# Recognizing a Strand Edge on a Glyoxalase-Like Protein

Where a strand runs into a loop, a protein surface can pose several chemical problems at once. At this site on a glyoxalase-like domain-containing protein from Micrococcales, a leucine, a tyrosine and an arginine lie close together beside accessible backbone. A binder must cover nonpolar surface while replacing the water it strips from polar groups. Here the binder is an antibody Fv, with heavy (HC) and light (LC) variable domains. All structures and binding effects described are inferred by computation, not observed.

Target sequence: MPTELVLLSDVEPTSEVMVRAASVDHPLGSFLEYRDGQIRQFVDADGNALLQIYRTRPVSVPREAAAAVQDPPQSFALWTDLAVPYGAPETARALADSIAEAVGGVVRERA

Starting Fv: VH: QVQLVQSGAEVKKPGASVKVSCKASGYTFTKHQMHWVRQAPGQGLEWMGYIYPKKGLTKYNEKFRGKATMTSDTSASTAYMELSSLRSDDTAVYYCARFDTNTMALDYWGQGTTVTVSS VL: DIVMTQSPSTLSASVGDRVTITCKASQDVYRILAWYQQKPGKAPKLLISDADTLQSGVPSRFSGSGSGTEFTLTISSLQPDDFATYFCQQSMNDPLTFGQGTKLEIK

Co-folded model of the target and the binder:
Amino acid sequence: MPTELVLLSDVEPTSEVMVRAASVDHPLGSFLEYRDGQIRQFVDADGNALLQIYRTRPVSVPREAAAAVQDPPQSFALWTDLAVPYGAPETARALADSIAEAVGGVVRERA
Amino acid sequence: QVQLVQSGAEVKKPGASVKVSCKASGYTFTKHQMHWVRQAPGQGLEWMGYIYPKKGLTKYNEKFRGKATMTSDTSASTAYMELSSLRSDDTAVYYCARFDTNTMALDYWGQGTTVTVSS
Amino acid sequence: DIVMTQSPSTLSASVGDRVTITCKASQDVYRILAWYQQKPGKAPKLLISDADTLQSGVPSRFSGSGSGTEFTLTISSLQPDDFATYFCQQSMNDPLTFGQGTKLEIK
């Protein structure tokens, strides 16, 4: 996966929340889960990858987590790694931002 | 337990179509992707695509887009693959195989269906 | 597409030999690599997933290793039932791709 982003939030982006956020712009897309939810993926109607979403995990050391991202927010409790597929980075970022909005979080790049 | 049983061998003329079936048992059909793989005589394995019945989703290897059509009948726990406009180089064994989302591998395979295209 | 290249293409060996087959990926597939065994006239059978995890019922003489772009399948003491063709396969990216196969023949 070529680009890594991070969703930082205080509310968990559950599969239900993410599917609802994604369905606004991608109503014909699908949500696929692999490895018991460790790897989750949105695909378009033809099965092409739109965004890959890893398992959400709690932040145990906030100062170290903040140092690992560019322009960190003041506080955040949860960390969700995201991967941007080749070929459509603007679409992937827009989807990531929609998910972030749904949970009151932000999307950041790794430092 | 998990079993995939495919339809029998087919002999076709160029230009015809063929529809191969794959009946699944021993698991919840809609919860797994069903993949199709072909093997031409004396050659290796080639991934053709999948159908995911729960999602109504089909993904094709672009090499086979327009050649293969994958469908399913969830009430019969059966996947289908239709090949159109057959040519002699479509002669192969065609396998269905279940994809396991935890291992991310094809864990159970049908016995294969030989399709022979000859003039 | 991720190209999977196996070596050797053909391997002659005797019962009791230790056999190693290599698989190289043209791009990083992490550990999302499987090995299959296929005997003539039969469907492939999953041996190993996730680079090194044996499928249930597969004999312990089979082992896998590797990550990233280079992987190996090892049979520690070859048995008569092991003469077959072996394929590696990546599931990291669509299209899923197989190696060209390694035919293991009796010497």

Numbering is sequential along each chain and follows no antibody scheme. Binder residues carry HC or LC, and unprefixed residues are the target's.

## Round 1: HC T101V

HC Thr101, in CDR-H3, rests against Tyr34 and shares a backbone-to-backbone hydrogen bond with Arg35. Relative to the running best, here the starting design, HC T101V weakens the predicted association.

The variant cannot be placed reliably on the target. Valine has threonine's shape with a methyl replacing the hydroxyl, which suggests that polarity matters here.

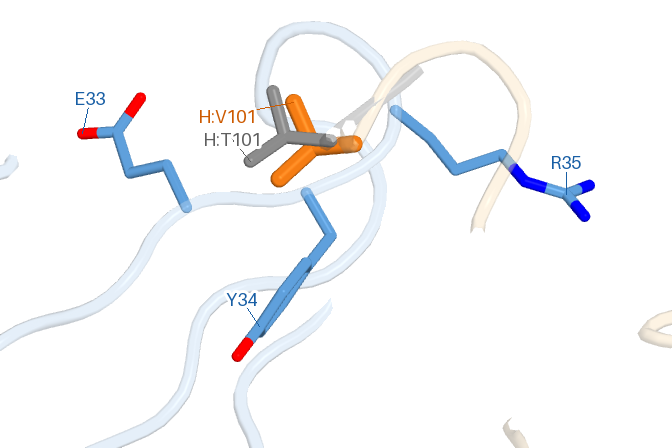
HC T101V is overlaid on the earlier pose beside Glu33, Tyr34 and Arg35, with the old side chain gray, the new one orange and target residues blue. These views use one predicted model apiece and draw its polar contacts as dashes; only those that persist from model to model count as bonds in the text.

## Round 2: HC N102D and LC D94I

HC Asn102, in CDR-H3, hydrogen-bonds to Arg35 and the backbone of Asp36, while LC Asp94, in CDR-L3, grazes Gly47. Introducing HC N102D with LC D94I is expected to lower binding.

No dependable complex emerges. A new carboxylate near Asp36 might be repelled, but the two effects cannot be separated.

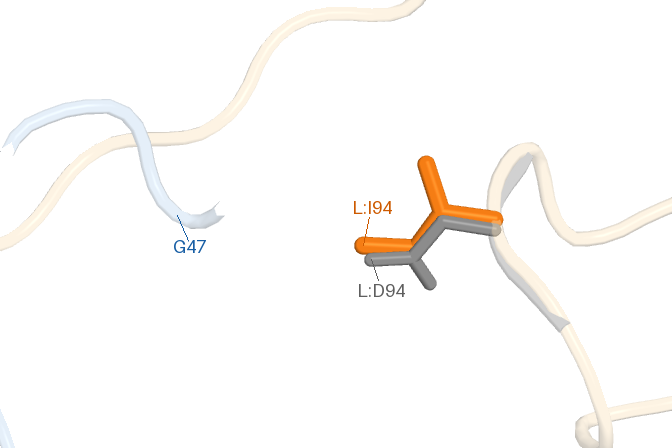
LC D94I is overlaid on the earlier pose near Gly47.

## Round 3: HC Q33Y

HC Gln33, in CDR-H1, hydrogen-bonds to Tyr34. Relative to the running best, HC Q33Y makes the modelled interaction far weaker.

The binding geometry becomes uncertain. Tyrosine can also hydrogen-bond, but its rigid ring probably cannot put a polar group where the amide sat.

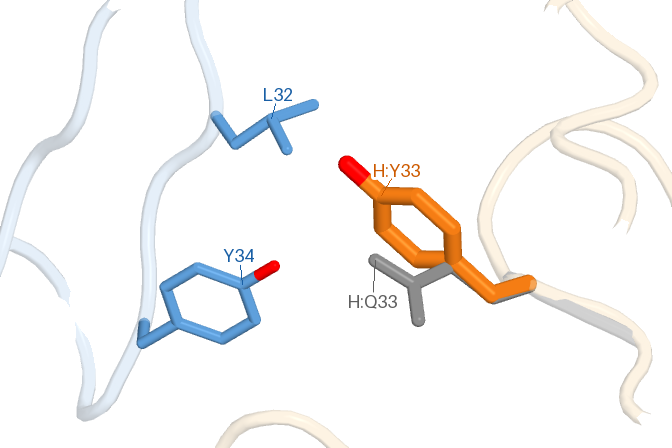
HC Q33Y is overlaid on the earlier pose with Leu32 and Tyr34.

## Round 4: HC Q33N and LC I32F

HC Q33N shortens the amide side chain that reaches Tyr34, and LC I32F enlarges a CDR-L1 residue that brushes Arg35. For the complex, the pair is computed to be affinity-reducing.

The model settles on no clear arrangement. Asparagine may fall short of Tyr34, phenylalanine may crowd Arg35, or both.

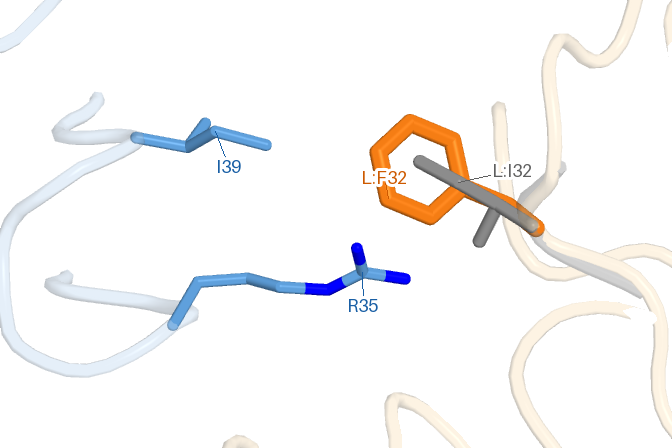
LC I32F is overlaid on the earlier pose with Arg35 and Ile39.

## Round 5: LC M92Y

LC Met92, in CDR-L3, makes only glancing contact with Met1. Relative to the running best, LC M92Y leaves the predicted association about the same.

The Fv adopts a different pose, with LC Tyr92 against Val19. This arrangement offers no apparent advantage, and the edit is not kept.

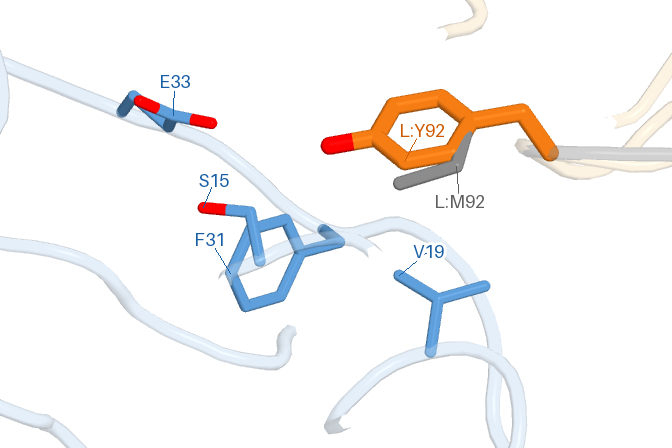
LC M92Y appears with Ser15, Val19, Phe31 and Glu33, the old binder overlaid on the new pose.

## Round 6: HC Q33L

Leucine is close in size to HC Gln33 but lacks the amide that bonds to Tyr34. Introducing HC Q33L is predicted to lower binding sharply.

No trustworthy pose results. Similar bulk seems insufficient, which points to the hydrogen bond as glutamine's contribution.

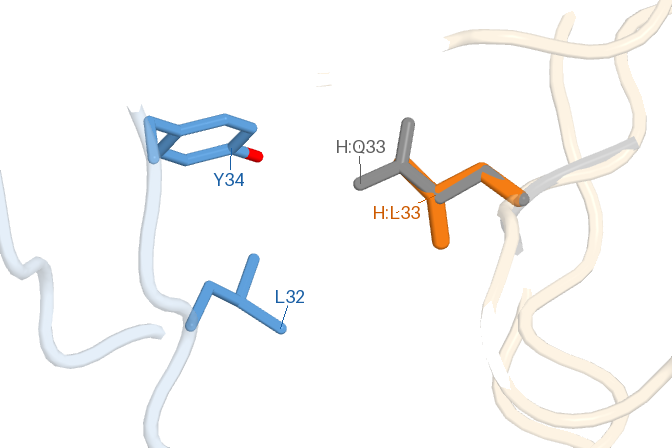
HC Q33L is overlaid on the earlier pose beside Leu32 and Tyr34.

## Round 7: HC T101S

Serine keeps the hydroxyl of HC Thr101, which contacts Tyr34 and Arg35, and drops its methyl. Relative to the running best, HC T101S makes the computed interaction stronger, and it is carried forward.

HC Ser101 retains both the packing and the backbone hydrogen bond, so the contacts do not explain the gain. Taken with the valine result, it suggests that a hydroxyl helps while branching may hinder the loop's fit.

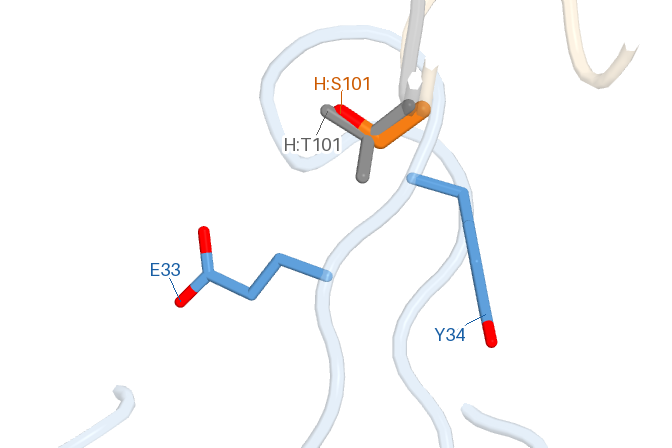
HC T101S is shown with Glu33 and Tyr34.

## Round 8: HC Q33F

HC Q33F replaces the hydrogen-bond partner of Tyr34 with a nonpolar ring. For the complex, this is a predicted affinity-reducing change.

The Fv docks differently, with HC Phe33 against Pro27. Losing the amide plausibly undermines the original pose, and the new packing seems not to compensate.

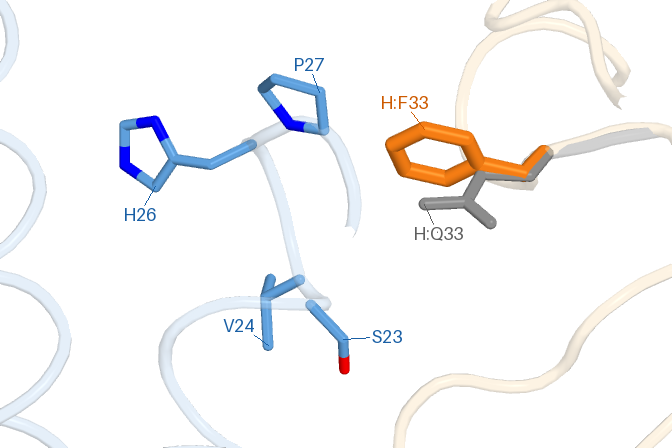
HC Q33F appears with Ser23, Val24, His26 and Pro27, the old binder overlaid on the new pose.

## Round 9: HC Y52R and HC S101G

HC Tyr52, in CDR-H2, covers Leu32, and HC Ser101 contacts Tyr34 and the Arg35 backbone. Relative to the running best, HC Y52R with HC S101G greatly weakens the modelled association.

The variant has no well-defined placement. Arginine puts charge beside a nonpolar residue, while glycine removes a hydroxyl and may loosen CDR-H3. Either could be responsible.

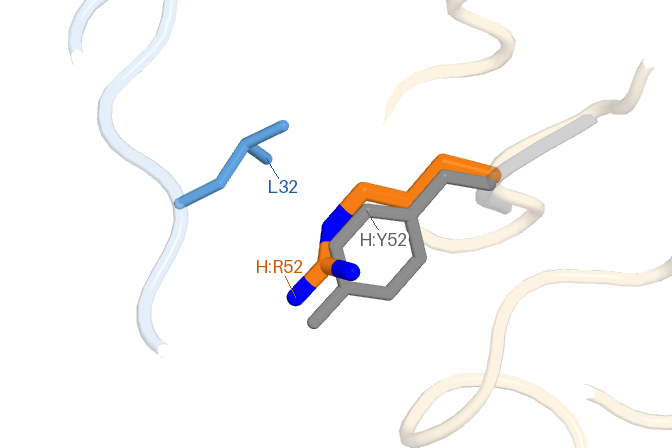
HC Y52R is overlaid on the earlier pose beside Leu32.

## Round 10: HC Y50K and HC K59Y

In CDR-H2, HC Tyr50 skims Leu32, while HC Lys59 lies against Gly47 and hydrogen-bonds to Asn48. Introducing HC Y50K with HC K59Y is expected to lower binding.

The pose changes: HC Tyr59 meets Leu28 and Ala45, and HC Lys50 finds no stable partner on the target. Losing the Asn48 bond may contribute, though neither edit is tested alone.

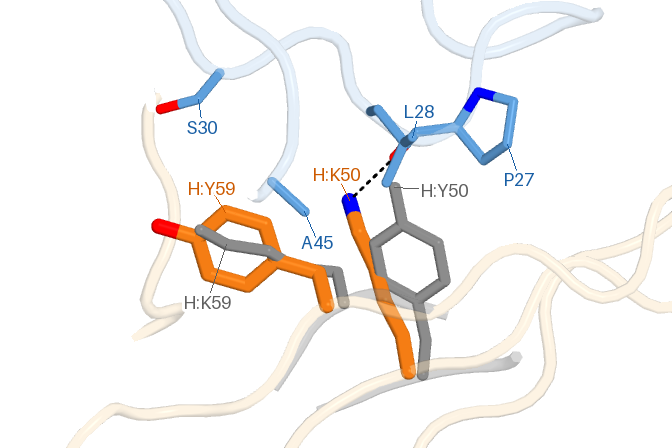
HC K59Y and HC Y50K appear with Pro27, Leu28, Ser30 and Ala45, the old binder overlaid on the new pose.

## Round 11: HC T58V

HC Thr58, in CDR-H2, lightly touches Asp46 and Gly47. Relative to the running best, HC T58V makes the predicted interaction stronger, and it joins HC T101S.

HC Val58 merely grazes Asp46, so no new contact accounts for this. Valine favors extended backbone and might steady its neighbors, HC Leu57 and HC Lys59.

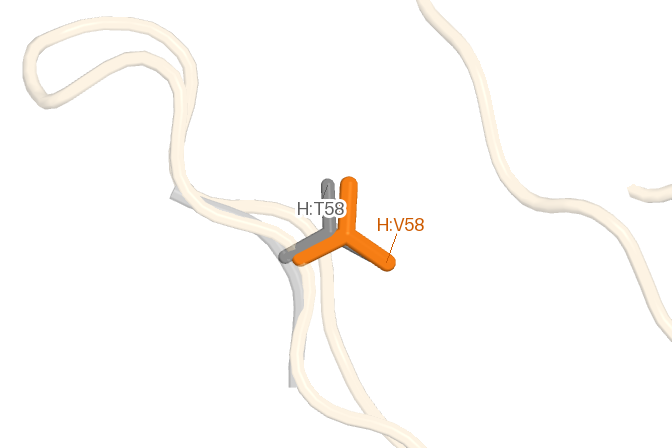
HC T58V is shown with no target residue close enough to draw.

## Round 12: HC K31D and HC A105T

Neither HC Lys31, in CDR-H1, nor HC Ala105, in CDR-H3, has a persistent target contact. For the complex, HC K31D with HC A105T is computed to be affinity-enhancing, and both enter the running best.

The new residues also lack steady contacts, leaving the gain unexplained. Altered charge or loop shape is possible, and neither edit can take sole credit.

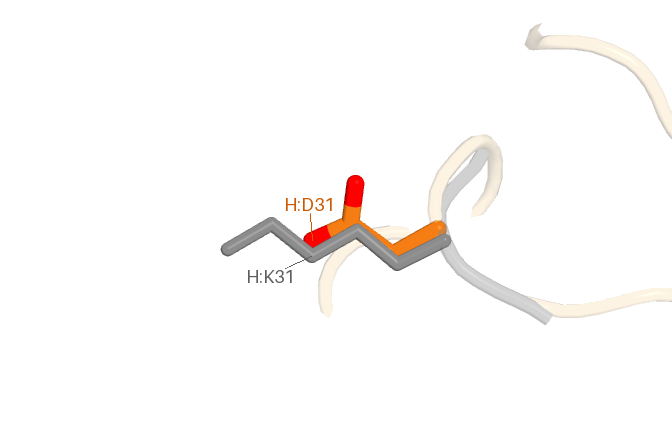
HC K31D is shown with no target residue near enough to include.

## Round 13: LC D94F

LC Asp94 sits at the rim, just reaching Gly47. Relative to the running best, LC D94F weakens the predicted association.

LC Phe94 only brushes Tyr34. A hydrophobic group with little to bury against may be a poor trade for a solvated carboxylate, a reading compatible with the isoleucine in round 2.

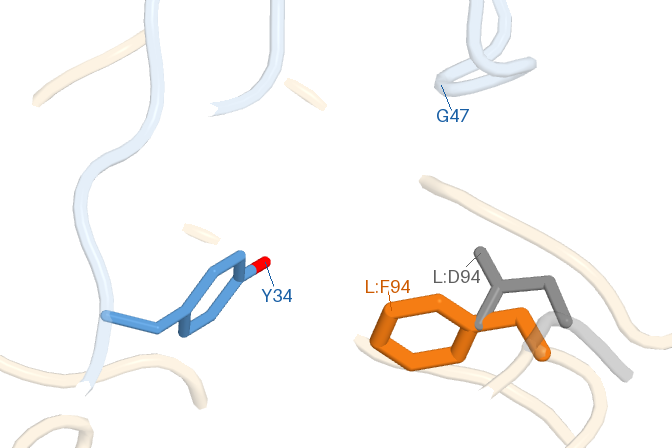
LC D94F is shown with Tyr34 and Gly47.

## Round 14: HC Q33W

Tryptophan puts a large ring system with a hydrogen-bond donor where HC Gln33 meets Tyr34. Introducing HC Q33W is predicted to lower binding greatly.

The complex cannot be modelled with confidence. Like the other replacements here, the indole probably fails to reproduce the reach and orientation of glutamine's amide.

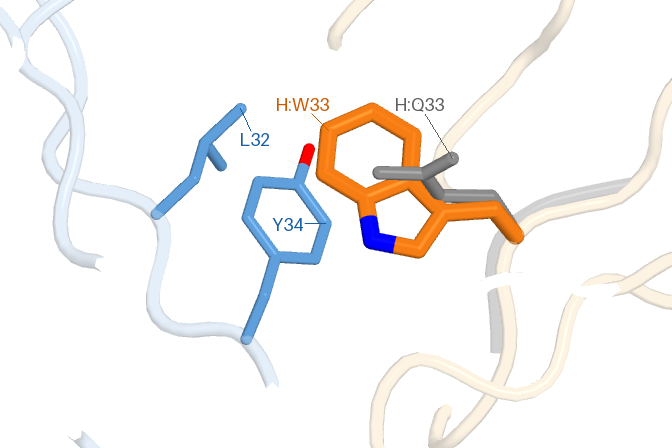
HC Q33W is overlaid on the earlier pose with Leu32 and Tyr34.

## Round 15: HC M104I

HC Met104, in CDR-H3, lies against both Tyr34 and Arg35. Relative to the running best, HC M104I makes the modelled interaction far weaker.

HC Ile104 touches the same two residues, but the hydrogen bond from HC Gln33 to Tyr34 disappears. The branched side chain may shift the packing around Tyr34 enough to break a bond made by another loop.

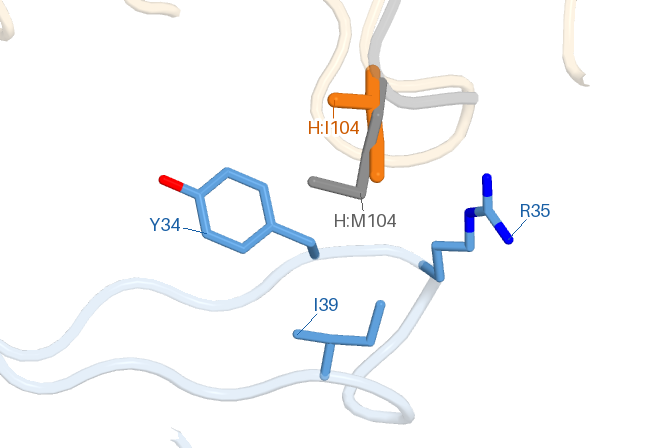
HC M104I is shown with Tyr34, Arg35 and Ile39.

## The overall best design

The best of the series is the round 12 design, carrying HC K31D, HC T58V, HC S101 from the T101S edit, and HC A105T. Its predicted binding is far better than the starting design's, and its interface is modelled with moderate confidence.

Final Fv: VH: QVQLVQSGAEVKKPGASVKVSCKASGYTFTDHQMHWVRQAPGQGLEWMGYIYPKKGLVKYNEKFRGKATMTSDTSASTAYMELSSLRSDDTAVYYCARFDSNTMTLDYWGQGTTVTVSS VL: DIVMTQSPSTLSASVGDRVTITCKASQDVYRILAWYQQKPGKAPKLLISDADTLQSGVPSRFSGSGSGTEFTLTISSLQPDDFATYFCQQSMNDPLTFGQGTKLEIK

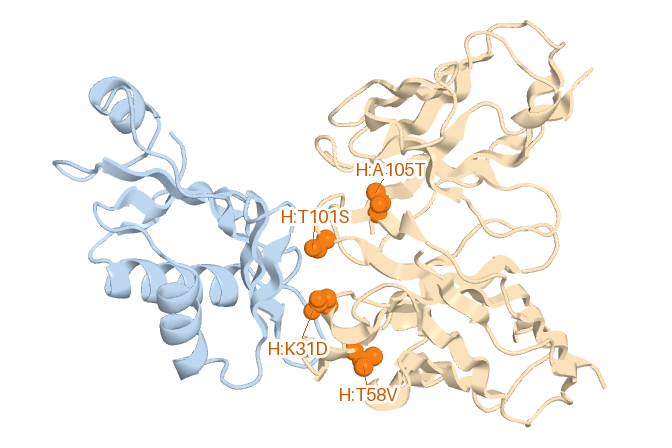
The whole final complex is shown with the target pale blue, the binder pale orange and side chains that differ from the start as orange spheres.

## What this target wants from a binder

The predictions favor an interface built around Tyr34 and Arg35. Glutamine at HC 33 supplies the hydrogen bond to Tyr34, while HC Phe99 and a flexible methionine at HC 104 pack against it. A small hydroxyl-bearing serine suits HC 101, whose backbone pairs with that of Arg35. HC Asn102 bonds to the Asp36 backbone, and LC Asp50 forms a salt bridge with Arg35.

CDR-H2 holds the adjoining surface. HC Tyr52 and HC Leu57 cover Leu32, HC Lys55 bonds to the Phe31 backbone, and HC Lys59 reaches Gly47 and Asn48. The roles of HC 55, HC 57, HC 99 and LC 50 rest on modelled contacts alone. Outside the main contacts, the predictions favor valine at HC 58 and the pairing of HC Asp31 with HC Thr105.

They disfavor aromatic or aliphatic replacements at HC 33, valine at HC 101, isoleucine at HC 104 and a large hydrophobic residue at LC 94. With less certainty, because the edits come in pairs, they also discourage a shorter amide at HC 33, new charges at HC 52 or HC 102, and exchanging HC Tyr50 with HC Lys59.